# Side-chain requirements for a nanobody against an anti-sigma factor antagonist

A site that mixes exposed hydrophobic side chains with charged and polar groups poses a double problem. A binder must cover the nonpolar surface closely, while offering partners to the polar groups it strips of water. The site examined here is of this kind and lies on an anti-sigma factor antagonist from Thermomonosporaceae. All structures and outcomes in this study are computed, and no affinity has been measured.

Target sequence: MRQLTLTTRGRDGCAVISLRGELDIASADDLRRHLHAARRTHGDHLVLDLDDLEFMDSHGLSVIIGCHKAVTAGAGSLALTGARPIVRRTLQITGLDRRLSLYDTVEEATASTARTARTAPAPAPPAGEAATRPEATPA

Starting nanobody (VHH) sequence: QVQLVESGGGLVQAGGSLRLSCAASGSISSFINIGWYRQAPGKQRELVAAIVANVYIKYADSVKGRFTLSRDNAKNTVYLQMNSLKPEDTAVYYCNVMSGDIYWGQGTQVTVSS

Predicted starting complex, target first:
Amino acid sequence: MRQLTLTTRGRDGCAVISLRGELDIASADDLRRHLHAARRTHGDHLVLDLDDLEFMDSHGLSVIIGCHKAVTAGAGSLALTGARPIVRRTLQITGLDRRLSLYDTVEEATASTARTARTAPAPAPPAGEAATRPEATPA
Amino acid sequence: QVQLVESGGGLVQAGGSLRLSCAASGSISSFINIGWYRQAPGKQRELVAAIVANVYIKYADSVKGRFTLSRDNAKNTVYLQMNSLKPEDTAVYYCNVMSGDIYWGQGTQVTVSS
């Protein structure tokens, strides 16, 4: 039960990633790789469904923060849904509940993200003019 | 900037006990997650015990009932009491905190001999 299980599905222009189990130092890289693959397949509008996530430590938080920075640098978005009480308290104490888009349900998150996706994203900058992103682990 | 100072590691026979300490250069009540991780040679670093959200203590299944995490806010110190030690507990033990950024101690060696 302590393993992290990840699934991704496309919905309304978003990648919806469901997390089940525990997100800690042992599973954080799995999440990072999974998010990277989801972005390649579905674009940079992501919804993380935390309804079945039982625990998250600072390493899991770091992946989520890094992913948020990566997608918002390119006019994408990251929303979180369904955090259980212990995970929700972790988000509240870190202040991330105020910096990230939190919803109660995947439906609410995808509806909000779909509205954002219909506004055209900014074009990718040319390679020679790209603003240097801060060194961070991409999702 | 948070500085972490670990102590209490050493060599002990199986069945013995050690107490690790991690002193922080700030109020530990303001840290979000504070705890202990370990890494055995050739293995991935793993969670041992952590205070989460200032309320909940999470233990790895392999140490439940044997290890006890506690804190002394007045001394800004977190302790890991390790009882009934086994050779498989041999590892470098690292203190870790999150306070905006993630900070690691330098590690303290715990060696459990048969």

Residues are numbered sequentially along each chain, not by an antibody convention. In the starting model, the binder's CDR1 meets target Ile93 and Thr94, while CDR2 reaches Glu22, Phe55, Ile86 and Arg89. CDR3 lies against target Ser58, His59 and Leu61, and framework residues cover Ile25 and its surroundings. Each variant is built on the current lead, initially the starting design, and compared with it.

## 1. Ala53 to Tyr

Binder Ala53, in CDR2, packs against target Arg89. If it is mutated to Tyr, binding is predicted to go down. The variant has no reliable docked model, so its contacts cannot be assigned. An aromatic ring may be too large for a space occupied by a methyl group.

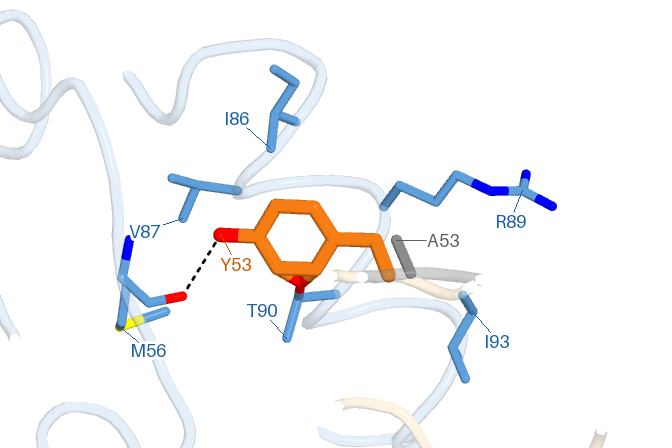
Ala53 to Tyr near target Ile86, Arg89, Thr90 and Ile93, with the old side chain gray, the new one orange and target residues blue. These views use one predicted model apiece and draw its polar contacts as dashes; only those that persist from model to model count as bonds in the text.

## 2. Ala53 to Ile

The same alanine beside target Arg89 is next given a branched aliphatic side chain. With Ile, the binder ends up binding worse in the prediction. Its placement is again uncertain, which suggests that the difficulty is added bulk in general and not the ring alone.

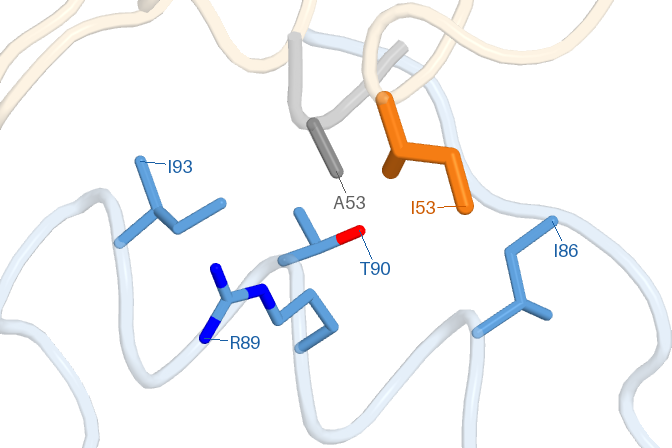
Ala53 to Ile, with target Ile86, Arg89, Thr90 and Ile93.

## 3. Tyr56 to Ser

Binder Tyr56, also in CDR2, rests on target Ile86. Against the current lead, the Ser variant loses on predicted affinity. No trustworthy complex emerges. Serine retains a hydroxyl but lacks the ring, and probably leaves the isoleucine uncovered.

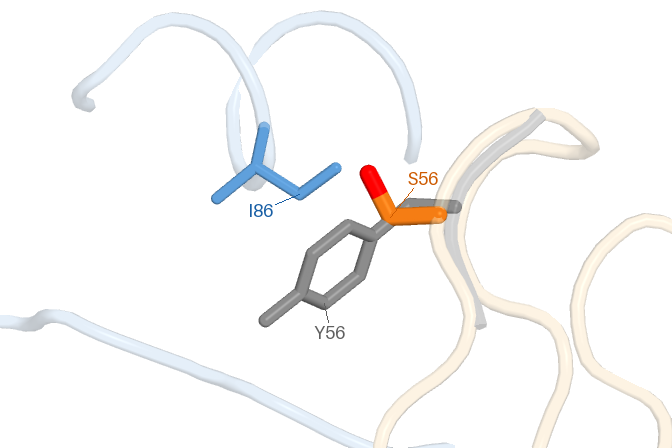
Tyr56 to Ser, with target Ile86.

## 4. Tyr56 to Arg

Here the binder's ring on target Ile86 gives way to a long, cationic side chain. When Arg is modeled, the complex is destabilized, and its geometry is poorly defined. Length alone seems unable to replace a broad aromatic face.

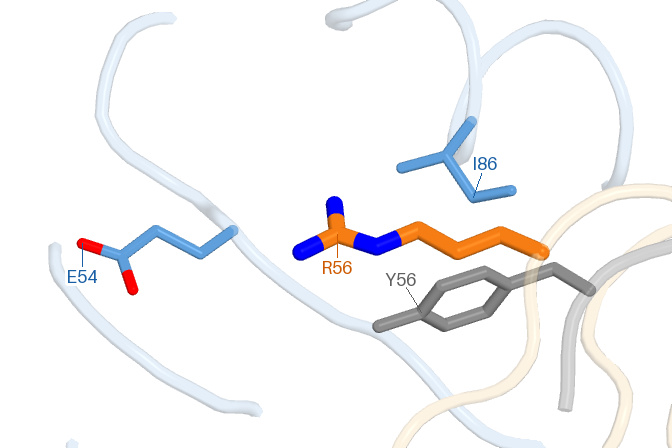
Tyr56 to Arg, with target Glu54 and Ile86.

## 5. Tyr56 to Asn

Asparagine puts a neutral amide in place of the tyrosine that covers target Ile86. If this mutation is applied, binding is expected to fall. The model again fails to settle. All three replacements are polar and nonaromatic, so the position plausibly needs nonpolar surface, although aromaticity itself is not isolated.

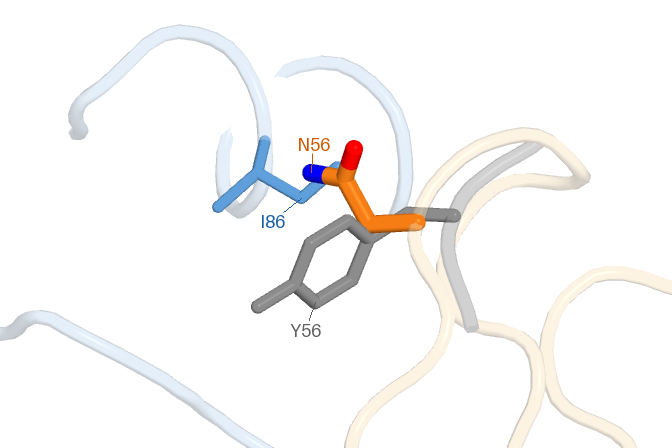
Tyr56 to Asn, with target Ile86.

## 6. Asn33 to Gln

Binder Asn33, in CDR1, only grazes target Asp57, Ser58, Leu61 and Thr90. As for its mutation to Gln, the binder ends up with far better predicted binding, and this variant becomes the current lead. Gln33 packs against target Asp57 and Ser58 and hydrogen-bonds to the Ser58 backbone. The extra methylene apparently brings the same amide chemistry within reach of a partner.

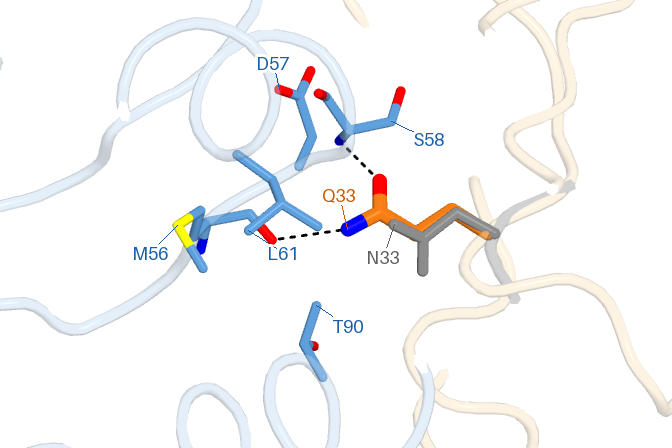
Asn33 to Gln, with target Met56, Asp57, Ser58, Leu61 and Thr90.

## 7. Asn54 to Leu

Binder Asn54, in CDR2, makes marginal contact with target Ile93. Against the current lead, the Leu variant roughly ties on predicted affinity and is not retained. Leu54 does pack on Ile93, and binder Tyr37 gains a hydrogen bond to target His59. These added contacts do not explain the unchanged result.

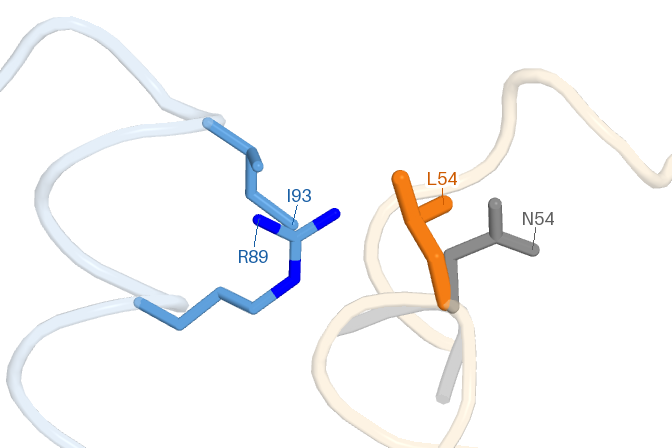
Asn54 to Leu, with target Arg89 and Ile93.

## 8. Met98 to His

Binder Met98, in CDR3, lies against target Ser58 and Leu61. When His is modeled here, the complex is stabilized, and the mutation joins Gln33 in the current lead. His98 gives up Leu61 but both packs against and hydrogen-bonds to target Ser58. Elsewhere, binder Gln33 loses its packing on target Asp57, and binder Lys64 approaches the like-charged target Arg2. A polar partner for the serine seems to outweigh these costs.

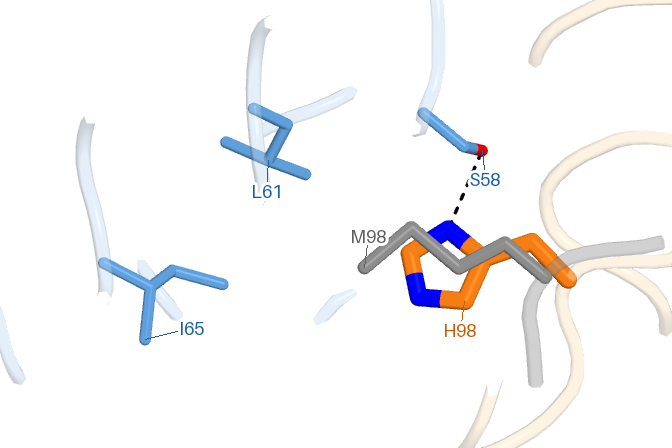
Met98 to His, with target Ser58, Leu61 and Ile65.

## 9. Ile32 to Asp

In the current lead, CDR1 residue Ile32 packs on target Thr94. If it is changed to Asp, predicted binding drops sharply, and no dependable binding mode is found. Burying a carboxylate beside a largely nonpolar stretch of helix would probably carry a heavy desolvation penalty.

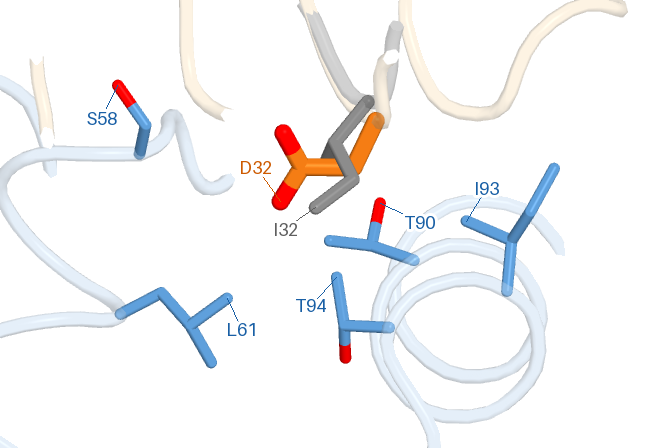
Ile32 to Asp, with target Ser58, Leu61, Thr90, Ile93 and Thr94.

## 10. Lys58 to Phe

Binder Lys58, in CDR2, forms a salt bridge with target Glu22 and packs on target Phe55. With Phe in its place, the binder ends up binding far worse in the calculation, and its orientation is unresolved. A ring could in principle stack on Phe55, but it cannot balance the glutamate's charge.

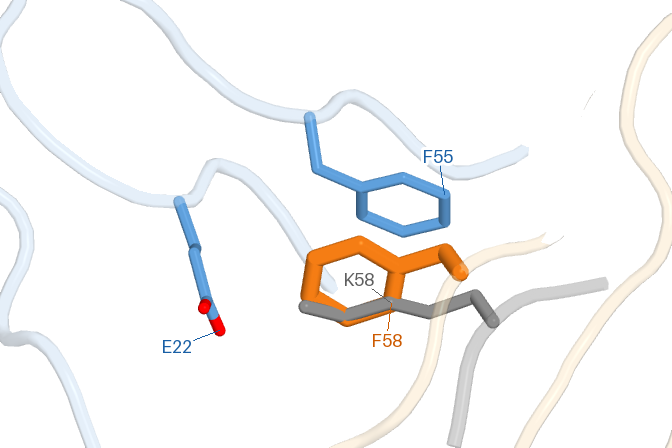
Binder Lys58 to Phe, with target Glu22 and Phe55.

## 11. Asn96 to Thr

CDR3 residue Asn96, initially bonded to target Ser58, hydrogen-bonds to target His59 in the current lead. Against that lead, the Thr variant loses heavily on predicted affinity. Thr96 hardly reaches His59, although binder His98 gains packing on target Leu61 and the binder's Lys64 no longer crowds target Arg2. The lost bond is one candidate cause, but branching at the β-carbon may instead disturb the base of the loop.

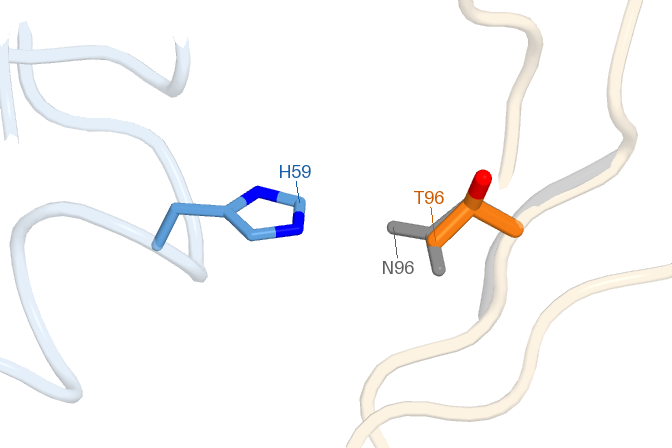
Asn96 to Thr, with target His59.

## 12. Ile32 to Leu

This mutation exchanges the binder's isoleucine on target Thr94 for its isomer. When Leu is modeled, the complex is strongly destabilized. Leu32 packs on both target Ile93 and Thr94, while binder Ile102 loses its packing on target Ser58. Moving the branch outward may shift the binder slightly and loosen the fit of CDR3.

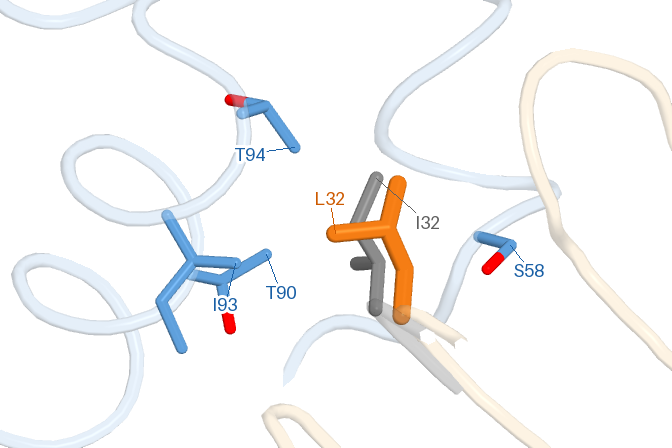
Ile32 to Leu, with target Ser58, Thr90, Ile93 and Thr94.

## 13. Lys58 to Leu

The binder lysine that spans target Glu22 and Phe55 is replaced with an aliphatic residue. If Leu is introduced, binding is predicted to go down steeply, and the complex cannot be placed with confidence. Since Phe and Leu differ in shape but both remove the charge, loss of the salt bridge is the likeliest shared cause.

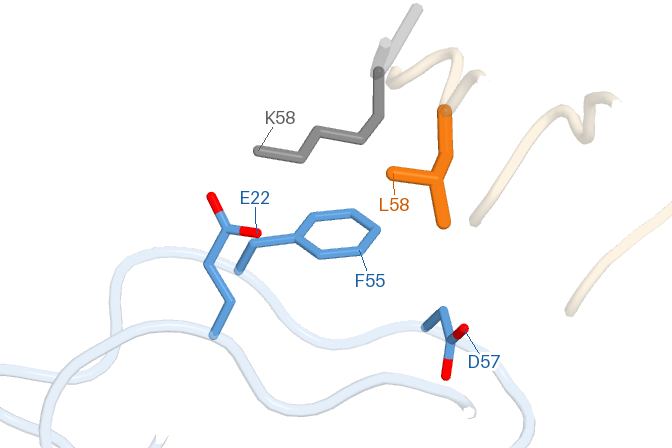
Binder Lys58 to Leu, with target Glu22, Phe55 and Asp57.

## 14. Ala53 to Gln

Glutamine offers a flexible, polar alternative to the binder's alanine against target Arg89. The binder ends up with much worse predicted binding and no credible docking. Aromatic, aliphatic and polar replacements have each fared poorly here, which points to limited room.

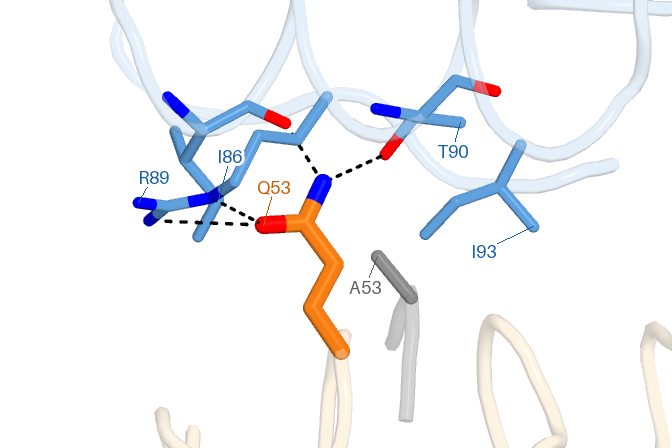
Ala53 to Gln, with target Ile86, Arg89, Thr90 and Ile93.

## 15. Ile32 to Val

Valine shortens binder Ile32, which contacts target Thr94, by one carbon. Against the current lead, this variant wins on predicted affinity and is carried forward with Gln33 and His98. Val32 packs on target Ile93 and Thr94. Leucine reaches the same residues, so those contacts alone cannot explain the gain. A compact, β-branched side chain probably fits without displacing other parts of the interface.

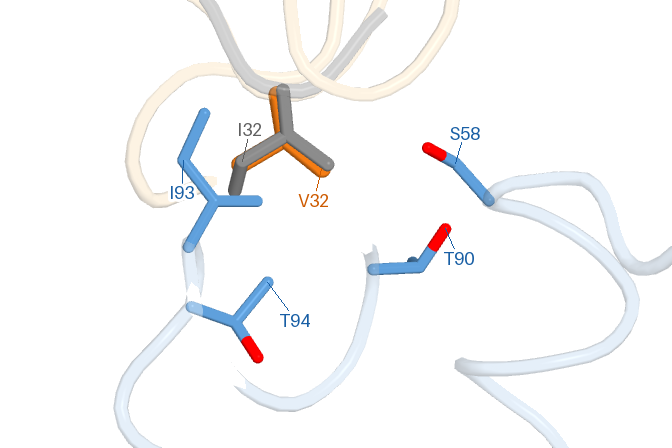
Ile32 to Val, with target Ser58, Thr90, Ile93 and Thr94.

## 16. Ala53 to Pro

Proline is a small, rigid substitute for the binder alanine that packs on target Arg89. When it is modeled, the complex is greatly destabilized. Pro53 leaves Arg89 and only brushes target Ile93. Binder Tyr56 gains a hydrogen bond to the backbone of target Met56, but binder Val52 loses its packing on target Phe55. The constrained backbone may reshape CDR2, so conformation appears to matter here alongside size.

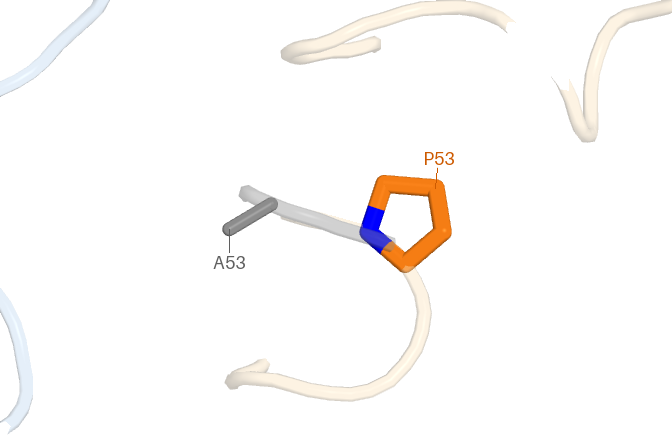
Ala53 to Pro, with the old binder laid onto the new pose and no target residue close enough to be drawn.

## 17. Asn96 to Leu

This mutation replaces the binder amide bonded to target His59 with a hydrocarbon of similar shape. If Leu is introduced, predicted binding stays about flat, and the current lead is kept. Leu96 makes only slight contact with His59, and binder Ile102 stops packing on that histidine. The hydrogen bond therefore seems dispensable. Asn and Leu both branch at the γ-carbon, so shape may better explain the result with Thr.

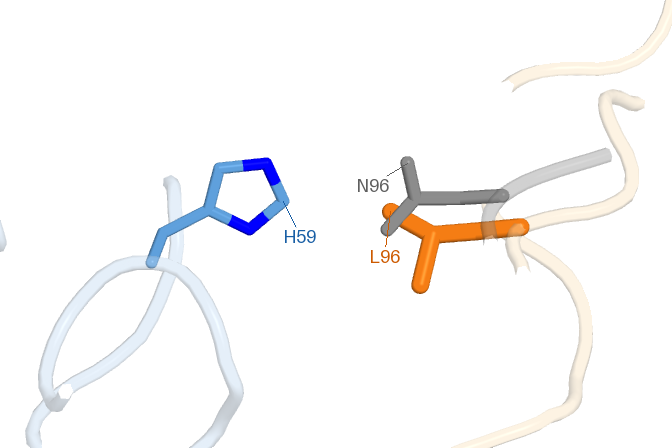
Asn96 to Leu, with target His59.

## The resulting design

The best design overall is variant 15, which combines Ile32 to Val, Asn33 to Gln and Met98 to His. It is predicted to bind far better than the starting nanobody, and its interface is modeled with confidence.

Final sequence: QVQLVESGGGLVQAGGSLRLSCAASGSISSFVQIGWYRQAPGKQRELVAAIVANVYIKYADSVKGRFTLSRDNAKNTVYLQMNSLKPEDTAVYYCNVHSGDIYWGQGTQVTVSS

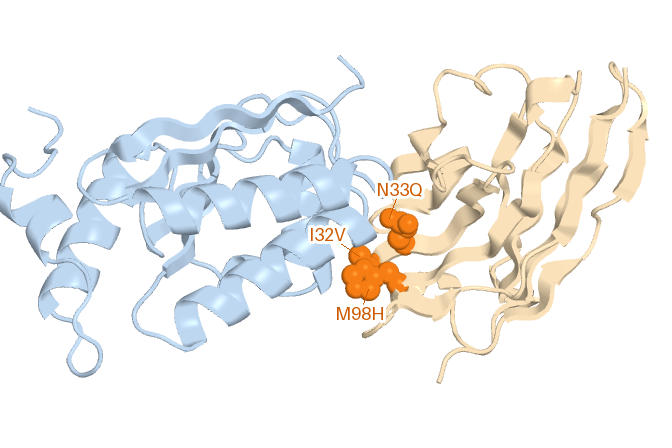
The whole final complex, with the target pale blue, the binder pale orange and the side chains that differ from the start as orange spheres.

## What the target asks of a binder

The predictions favor polar partners for target Ser58. Binder Gln33, the source of the largest gain, bonds to both its backbone and side chain in the final model, and His98 also bonds to it. Beside target Ile93 and Thr94, binder position 32 does best with a small, β-branched hydrophobic residue, whereas Leu and Asp are strongly disfavored.

In CDR2, the models favor keeping Ala53 against target Arg89, the Tyr56 ring against target Ile86 and Phe55, and the charge of Lys58 against target Glu22. The changes to avoid are bulk or proline at binder position 53, polar nonaromatic residues at 56, and hydrophobic residues at 58. Binder positions 54 and 96 both accept Asn or Leu, but Thr at 96 is costly.

Framework residues Tyr37, Arg45, Leu47 and Trp104, with Ile102 of CDR3, complete the interface over target Ile25, Phe55, Asp57, Ser58 and His59, although none is varied here. Overall, the predictions favor small adjustments of reach and shape that supply hydrogen bonds to target Ser58 while preserving the fit of CDR2.